Engineer: What surface of the target does this binder cover?

Analyst: A patch made mostly of loops, with a few strand and helix residues, on a bacterial MBL fold metallo-hydrolase. The 72-residue minibinder lays two helices against it. All structures and binding outcomes here come from computational prediction, not measurement.

Engineer: The target sequence is: MKELLGNLIIVEPSKATALKYISFLVRRRSGNLLFPCFSNQSTITERFAELDAMGGVSMQLLGDSHFRTAHCDEVSAHFGCSLHCSEAEREAVEQKCVNVTAFPFERHRLAADIEAIPTPGHRPGGVCYLVKLAAGRVLFAGDALWHDGTAWRSYPSSKGRRQLIASFTALQDIPFDYLTCNTKVQDQAACLLELKDDGQRRAFLDEQIALIS

The starting binder, our first parent sequence, is: SEEIRREIARLEREGERIDQQIEEKKEELDELMDAGEDLGEQVKVINEIFRLRRQLIRVQVKIDRLEEELAS

Predicted complex (target, then binder):
């Protein structure tokens, strides 16, 4: 496992694939967060000893129901934690996962350092998480934004373009310093973007809006 | 008018078909990844998914233009 920022760790799959699903671990004194992005090819159970040595997992935060797999239940069973998702996606998540705790599909705090922010458009129930770290505020974008090996991109569903534009417009007013994504195309993609100030953040989101306009 | 509404309906069906093609390609990619197939073949499927997703954006833009015409 590799550190991106202080207390922000990439949990990459061990299997060589052209598309990598990236999970993130955030180490916290109040209990570690896992942002799961597992496929059926996931080897997350091979990481359990390393995760135990880092203090375990107290909470899983799912941003996109696309990443719902039985591996989320393996994590929950091993660490004695729950998989959290928005109420808007609960039914879909429960198709494959049994230990699910749903929260309201609205902007709110899950903890003093964690904010859930609805960002529908790629999926109608998509959620980003804003987490305060010592290094800065990190937005975990899930599948709402990707790096495709060349550039950052977003892909609305067949009926989600206007929703996604509205989601990005709302994000322009949310101060975050870093952006992550759960999907990486080979080793060329960056999985962390730094936005040094309000102007860079707004310009980045303007560009993302333009690309789907 | 009724002609505009028919074209919107046609484009909506096209968008749904593209969504389904994307899901089929994602399943194909999952199978290749699980089987440990050549990374080059996986990249080809990834690129097709991206092409389909860009096509889907264009369909939605056309629908939105027509909906604006209908509302004017």
């Amino acid at each position: 496992m590799k550190e991106l920022l202080g207390n922000l760790i990439i949990v990459e799959p061990s299997k060589a694939t052209a598309l990598k699903y990236i999970s993130f671990l955030v180490r916290r004194r109040s209990g570690n967060l896992l942002f799961p992005c597992f496929s059926n090819q996931s080897t997350i159970t091979e990481r359990f000893a390393e995760l135990d040595a880092m203090g375990g997992v107290s909470m899983q935060l799912l941003g996109d129901s696309h990443f719902r797999t039985a591996h989320c239940d393996e994590v929950s069973a091993h660490f004695g934690c729950s998989l959290h998702c928005s109420e808007a996606e609960r039914e879909a998540v429960e198709q494959k996962c049994v230990n699910v705790t749903a929260f309201p599909f609205e902007r709110h705090r899950l903890a003093a350092d964690i904010e859930a922010i609805p960002t529908p458009g790629h999926r109608p129930g998509g959620v980003c998480y804003l987490v305060k770290l010592a290094a800065g505020r990190v937005l975990f974008a899930g599948d709402a934004l990707w790096h495709d090996g060349t550039a950052w991109r977003s892909y609305p569903s067949s009926k989600g373009r206007r929703q996604l534009i509205a989601s990005f417009t709302a994000l322009q007013d949310i101060p975050f310093d870093y952006l992550t994504c759960n999907t990486k195309v080979q080793d060329q993609a960056a999985c962390l973007l730094e936005l040094k100030d309000d102007g860079q953040r707004r310009a980045f989101l303007d560009e993302q809006i333009a690309l789907i306009s | 008018s009724e002609e505009i509404r028919r074209e919107i309906a046609r484009l909506e069906r096209e968008g749904e078909r593209i969504d389904q093609q994307i899901e089929e390609k994602k399943e194909e990619l999952d199978e290749l990844m699980d089987a440990g197939e050549d990374l080059g073949e996986q990249v080809k499927v990834i690129n097709e998914i991206f092409r389909l997703r860009r096509q889907l954006i264009r369909v939605q833009v056309k629908i939105d233009r027509l909906e604006e015409e209908l509302a004017s």

Each step edits the parent sequence, meaning the best binder so far. Is Met33Ile predicted to be an improvement?

Analyst: No, a step backward. Binder Met33, in the first helix, rests against target Thr17 and Leu19. Isoleucine keeps Thr17 but trades Leu19 for Gln41, so the longer, unbranched methionine probably reaches that hydrophobic spot better.

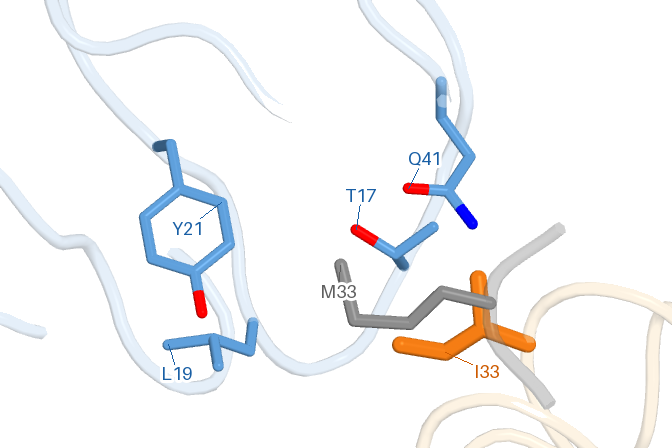
Met33Ile, with the old side chain gray, the new one orange, and target Thr17, Leu19, Tyr21 and Gln41 blue. Each close-up shows one of several predicted models, with close polar atoms joined by dashes; a bond that most other predictions lack is treated as absent in the text.

Engineer: Is it true that Phe50Leu with Ile57Leu weakens predicted binding?

Analyst: No, it is comparable. In the second helix, Leu50 keeps target Trp146 and Tyr155 but loses Asp148 and Val185, while Leu57 keeps target Ile212 but loses Pro156. Binder Asp30 gains a hydrogen bond to target Tyr21. The remaining hydrophobic contact may suffice.

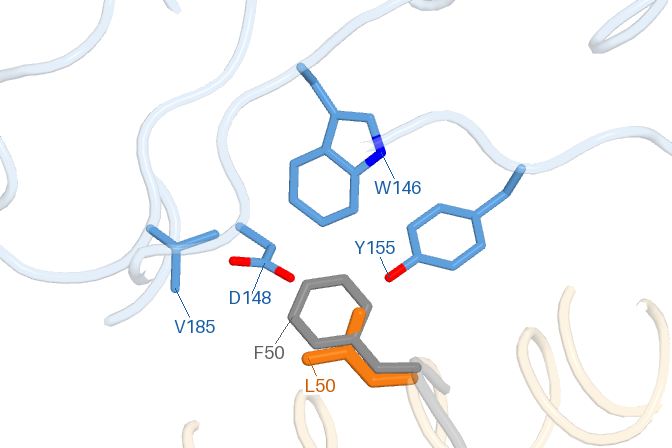
Phe50Leu beside target Trp146, Asp148, Tyr155 and Val185.

Engineer: True or false: Lys26Gln with Ile57Val boosts predicted affinity.

Analyst: False; it stays level. Binder Lys26 only grazes target His66, whereas glutamine hydrogen-bonds to target Tyr21. Val57 still meets target Pro156 and Ile212. Binder Asp19 loses its hold on target Ser158, so gains and losses may cancel.

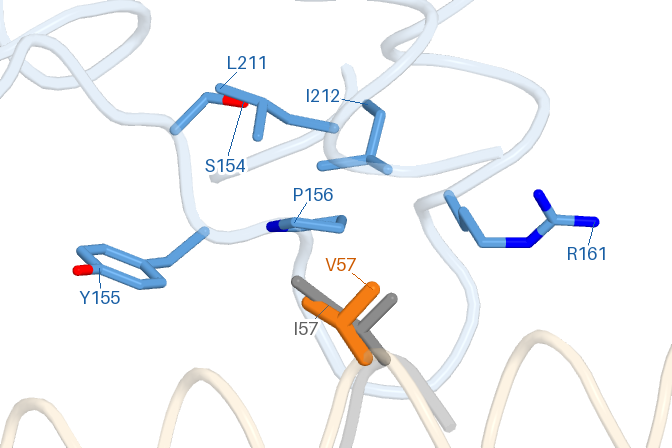
Ile57Val near target Tyr155, Pro156, Arg161 and Ile212.

Engineer: Is Gln60Leu with Asp64Trp expected to improve on the parent sequence?

Analyst: No, it fares far worse. Leucine cannot make the hydrogen bonds from binder Gln60 to the backbone of target Ser157 and Arg161. Tryptophan lies against target Arg161 but gives up Asp64's salt bridges to it and Arg162. Losing these polar links probably hurts, though neither edit can be blamed alone.

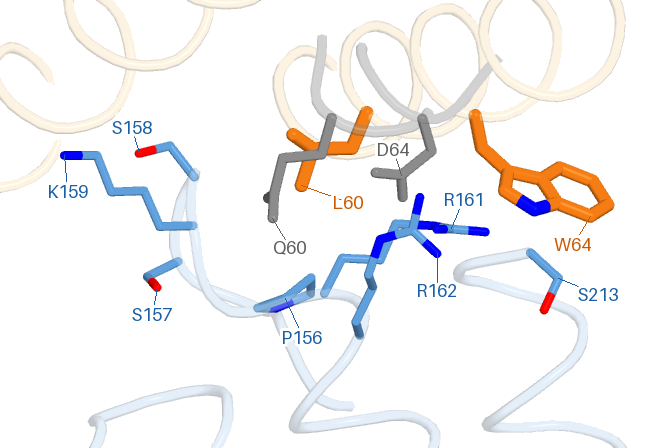
Gln60Leu and Asp64Trp beside target Ser157, Ser158, Arg161 and Arg162.

Engineer: Does Asp30Glu with Gln42His bind more poorly in the predictions?

Analyst: Yes, much more poorly. Binder position 30 goes from brushing target Tyr21 to hydrogen-bonding with it, and His42 keeps glutamine's bond to the backbone of target Ala18. These local contacts don't explain the drop, although farther away binder Asp19 loses part of its grip on target Ser158.

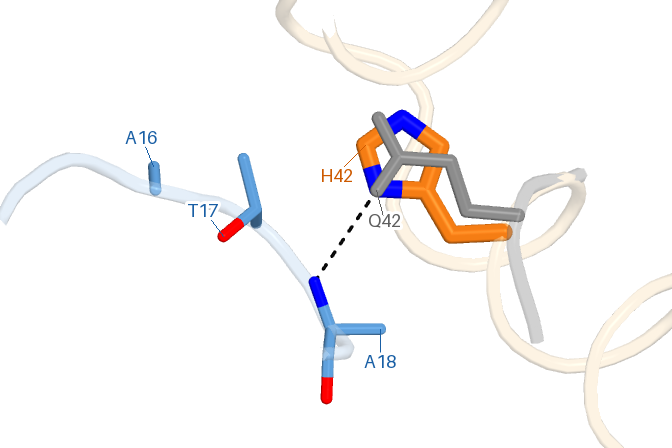
Gln42His beside target Ala16, Thr17 and Ala18.

Engineer: True or false: Leu56His with Asp64Trp raises computed affinity.

Analyst: False; it falls sharply. Binder position 56 swaps packing against target Ser158 for a hydrogen bond to Tyr155, and Trp64 again forfeits the salt bridges. The binder shifts, and its Asp19 leaves target Ser158. Both variants with Trp64 do badly, suggesting that its bulk is unwelcome, but neither isolates it.

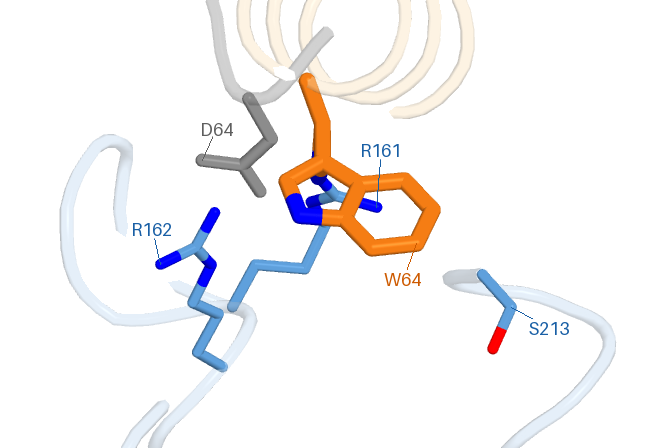
Asp64Trp beside target Arg161, Arg162 and Ser213.

Engineer: Is Arg53Met a predicted improvement?

Analyst: No, roughly equal. Methionine keeps arginine's contact with target Tyr155 and adds Trp146, so the charge seems dispensable. Elsewhere, binder Asp19 and Gln60 lose hydrogen bonds to the target backbone, perhaps offsetting the extra packing.

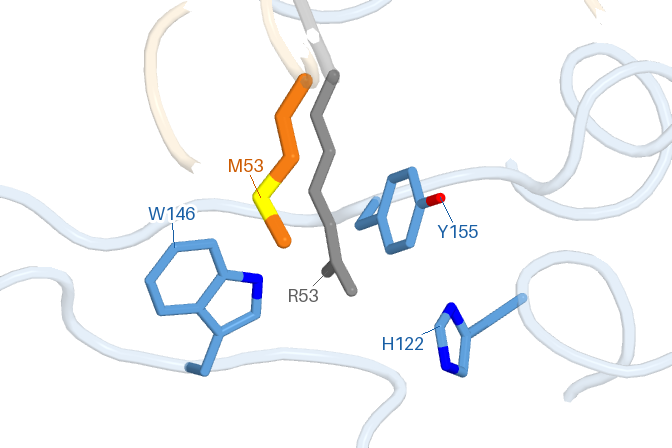
Arg53Met beside target His122, Trp146 and Tyr155.

Engineer: Is it true that Gln42Val with Ile46Leu weakens modelled binding?

Analyst: Yes, greatly. Valine still touches target Ala18, but its side chain cannot hydrogen-bond to that backbone as glutamine does. Leu46 leaves target Ala18 and Leu19 for Val185. Together the edits probably loosen this end of the interface.

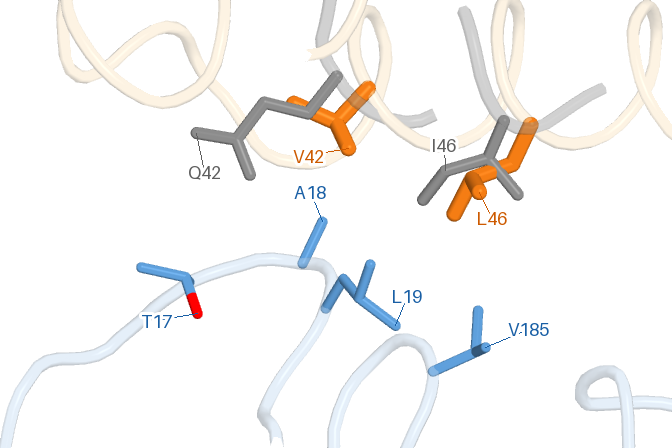
Gln42Val and Ile46Leu near target Thr17, Ala18, Leu19 and Val185.

Engineer: True or false: Asp19Asn increases predicted affinity.

Analyst: False; it drops steeply. Binder Asp19, in the first helix, hydrogen-bonds to the side chain and backbone of target Ser158. With asparagine, the binder cannot be placed reliably, so its new contacts are unknown. The two residues are similar in size, which suggests that the charged carboxylate matters as a hydrogen-bond acceptor.

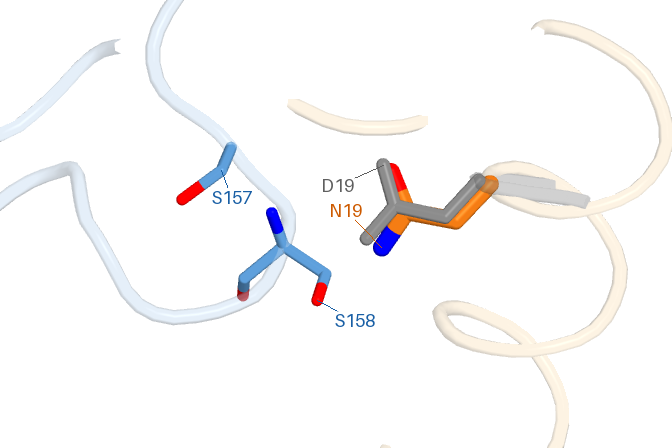
Asp19Asn, laid onto the parent sequence's pose, beside target Ser157 and Ser158.

Engineer: Is Gly36Glu expected to beat the parent sequence?

Analyst: No, they are about equal. This glycine in the binder's loop has no lasting target contact, while glutamate reaches target Lys15 without forming a salt bridge. Binder Gln60 also loses its bond to the backbone of target Arg161.

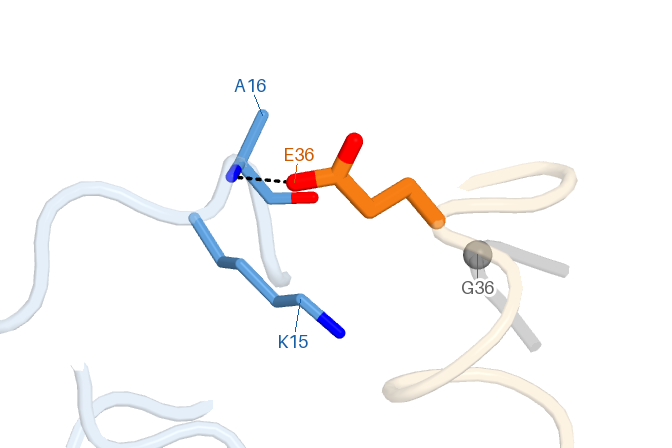
Gly36Glu beside target Lys15 and Ala16.

Engineer: Is Leu56Val predicted to bind more poorly?

Analyst: No, it is predicted to bind more strongly, and it becomes the parent sequence. Both side chains sit against target Ser158, and the smaller valine may let that loop settle more comfortably. Binder Asp30 gains a hydrogen bond to target Tyr21, but that bond also appears with Phe50Leu and Ile57Leu without an overall gain.

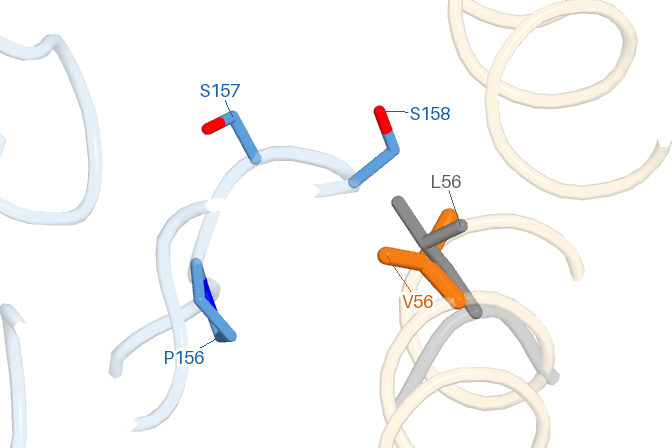
Leu56Val beside target Pro156, Ser157 and Ser158.

Engineer: True or false: adding Lys26Glu and Asp30Glu boosts modelled affinity.

Analyst: True, it goes up, and both join Val56 in the parent sequence. Position 26 still only skims target His66, and Glu30 exchanges the bond to target Tyr21 for faint contact with it, Ser39, Asn40 and Gln41. The backbone of binder Met33 now bonds to target Lys15 and binder Val43 meets target Gln186, while binder Phe50 loses target Trp146. The benefit may come from altered seating or added negative charge, and belongs to the pair.

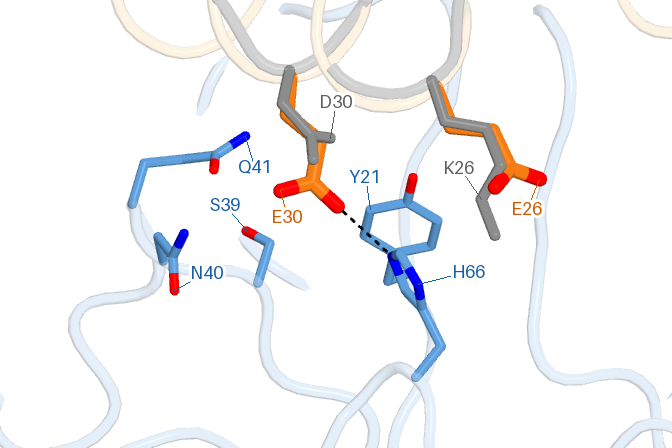
Lys26Glu and Asp30Glu near target Tyr21, Ser39, Asn40, Gln41 and His66.

Engineer: On this new parent sequence, is Arg53Met predicted to be an improvement?

Analyst: No, roughly equal again. Methionine adds target Trp146 to the Tyr155 contact, while binder Phe50 loses Tyr155. Binder Glu26 and Glu30 gain hydrogen bonds to target His66 and the Asn40 backbone, respectively, with no net benefit.

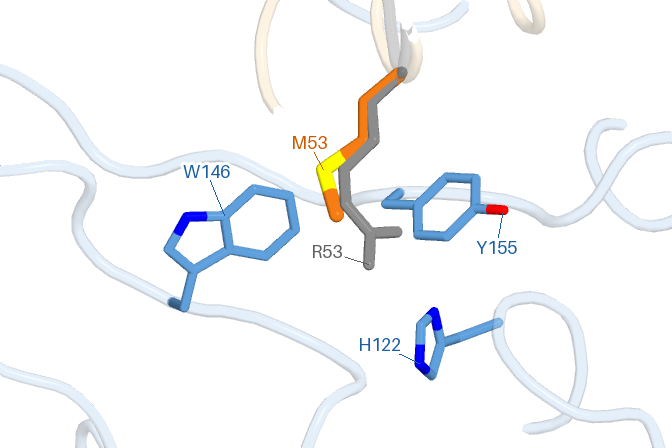
Arg53Met near target His122, Trp146 and Tyr155.

Engineer: Does Arg53Phe weaken computed binding?

Analyst: No, it is comparable. The ring keeps target Tyr155 and also reaches His122. Arginine, methionine and phenylalanine can all lay nonpolar surface against the tyrosine, which may be all this position needs.

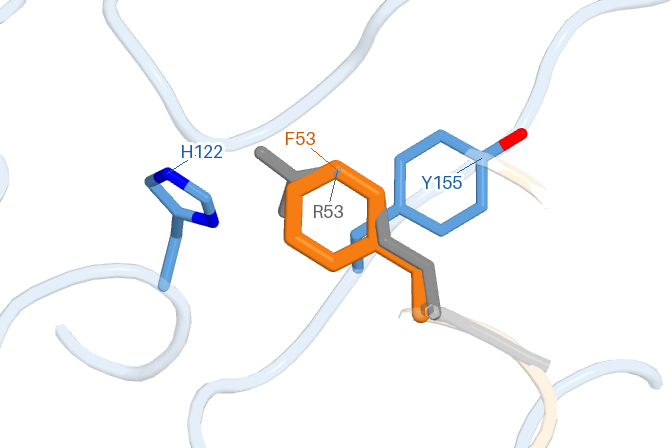
Arg53Phe beside target His122 and Tyr155.

Engineer: True or false: Phe50Leu with Gln60Glu lifts predicted affinity.

Analyst: False; it holds level. Leu50 keeps target Tyr155 and trades Asp148 for Trp146. Binder Gln60 bonds to the backbone of target Ser157, Gly160 and Arg161 in this parent sequence, whereas glutamate bonds to that of Lys159. Staying hydrogen-bonded to this stretch may be why it is tolerated.

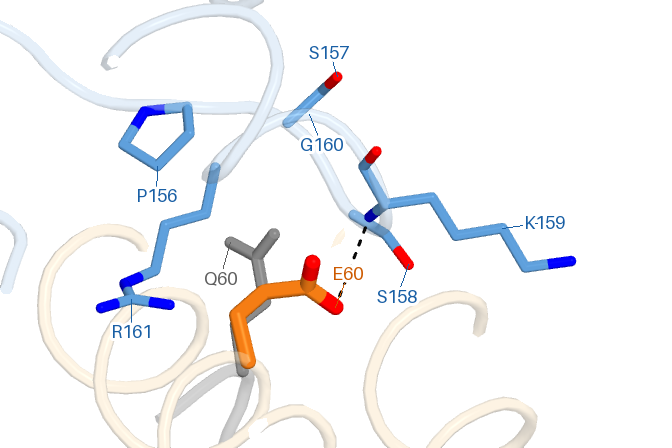
Gln60Glu beside target Ser157, Ser158, Lys159, Gly160 and Arg161.

Engineer: Is Val43Met with Gln60Glu expected to do better than the parent sequence?

Analyst: No, about the same. Methionine keeps valine's contact with target Gln186 and extends to Ala18 and Val185. Glu60 again switches to the backbone of target Lys159, and binder Val56 loses target Ser158. The wider packing brings no evident gain in this pairing.

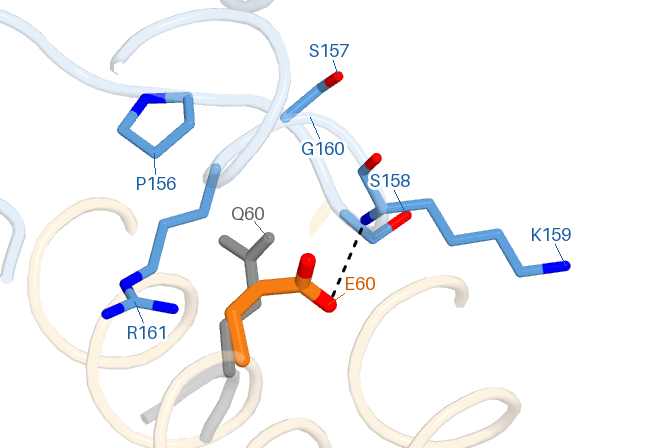
Gln60Glu along the target stretch from Pro156 to Arg161.

Engineer: Is it true that Asp34Glu with Asp64Ser lowers predicted affinity?

Analyst: No, it is similar. Glu34 keeps the backbone hydrogen bond to target Lys15 and the contact with Gln41. Ser64 replaces the salt bridges to target Arg161 and Arg162 with hydrogen bonds, so a small polar residue appears sufficient.

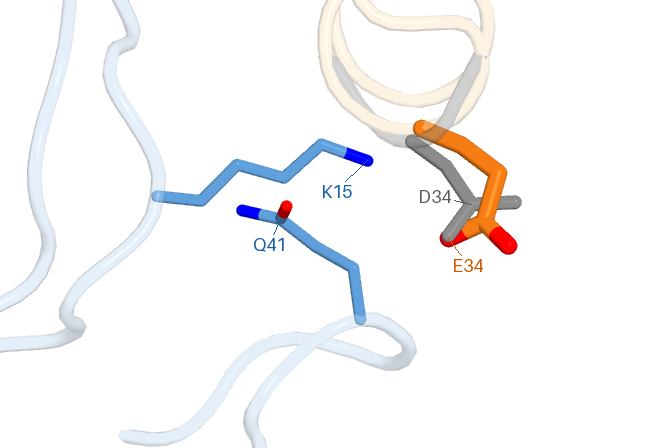
Asp34Glu beside target Lys15 and Gln41.

Engineer: Which design comes out best overall?

Analyst: The one carrying Leu56Val, Lys26Glu and Asp30Glu. It is predicted to bind better than the start, with a confidently modelled interface. Its sequence is: SEEIRREIARLEREGERIDQQIEEKEEELEELMDAGEDLGEQVKVINEIFRLRRQVIRVQVKIDRLEEELAS

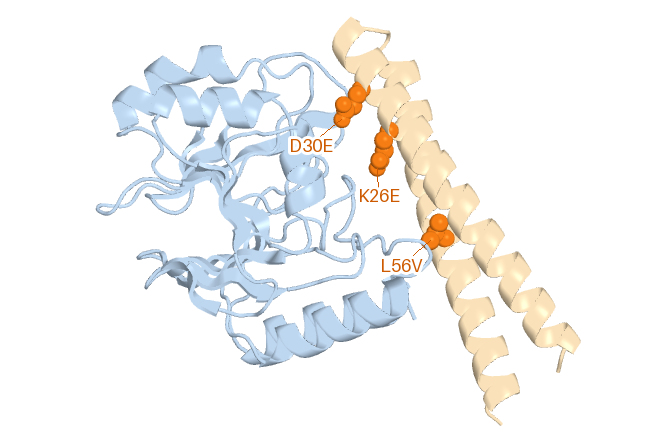
The final complex, with the target pale blue, the binder pale orange, and the side chains changed by Lys26Glu, Asp30Glu and Leu56Val as orange spheres.

Engineer: What does this target want from a binder?

Analyst: The predictions favor polar partners for the target stretch from Ser157 to Arg162. On the binder, that means aspartate at 19, glutamine or glutamate at 60, and a small polar residue such as aspartate or serine at 64. Nearby, they prefer valine to leucine at 56.

Around target Tyr155 and Pro156, binder positions 50, 53 and 57 accept varied side chains with nonpolar surface. Against target Thr17 to Leu19, the predictions favor keeping binder Met33, Gln42 and Ile46, and they reward glutamates at 26 and 30 together.

They argue against asparagine at 19 and isoleucine at 33, and against the pairs Gln42Val with Ile46Leu, Asp30Glu with Gln42His, and Asp64Trp with either Gln60Leu or Leu56His. Extra contacts often leave predicted binding unchanged, so preserving the existing anchors comes first.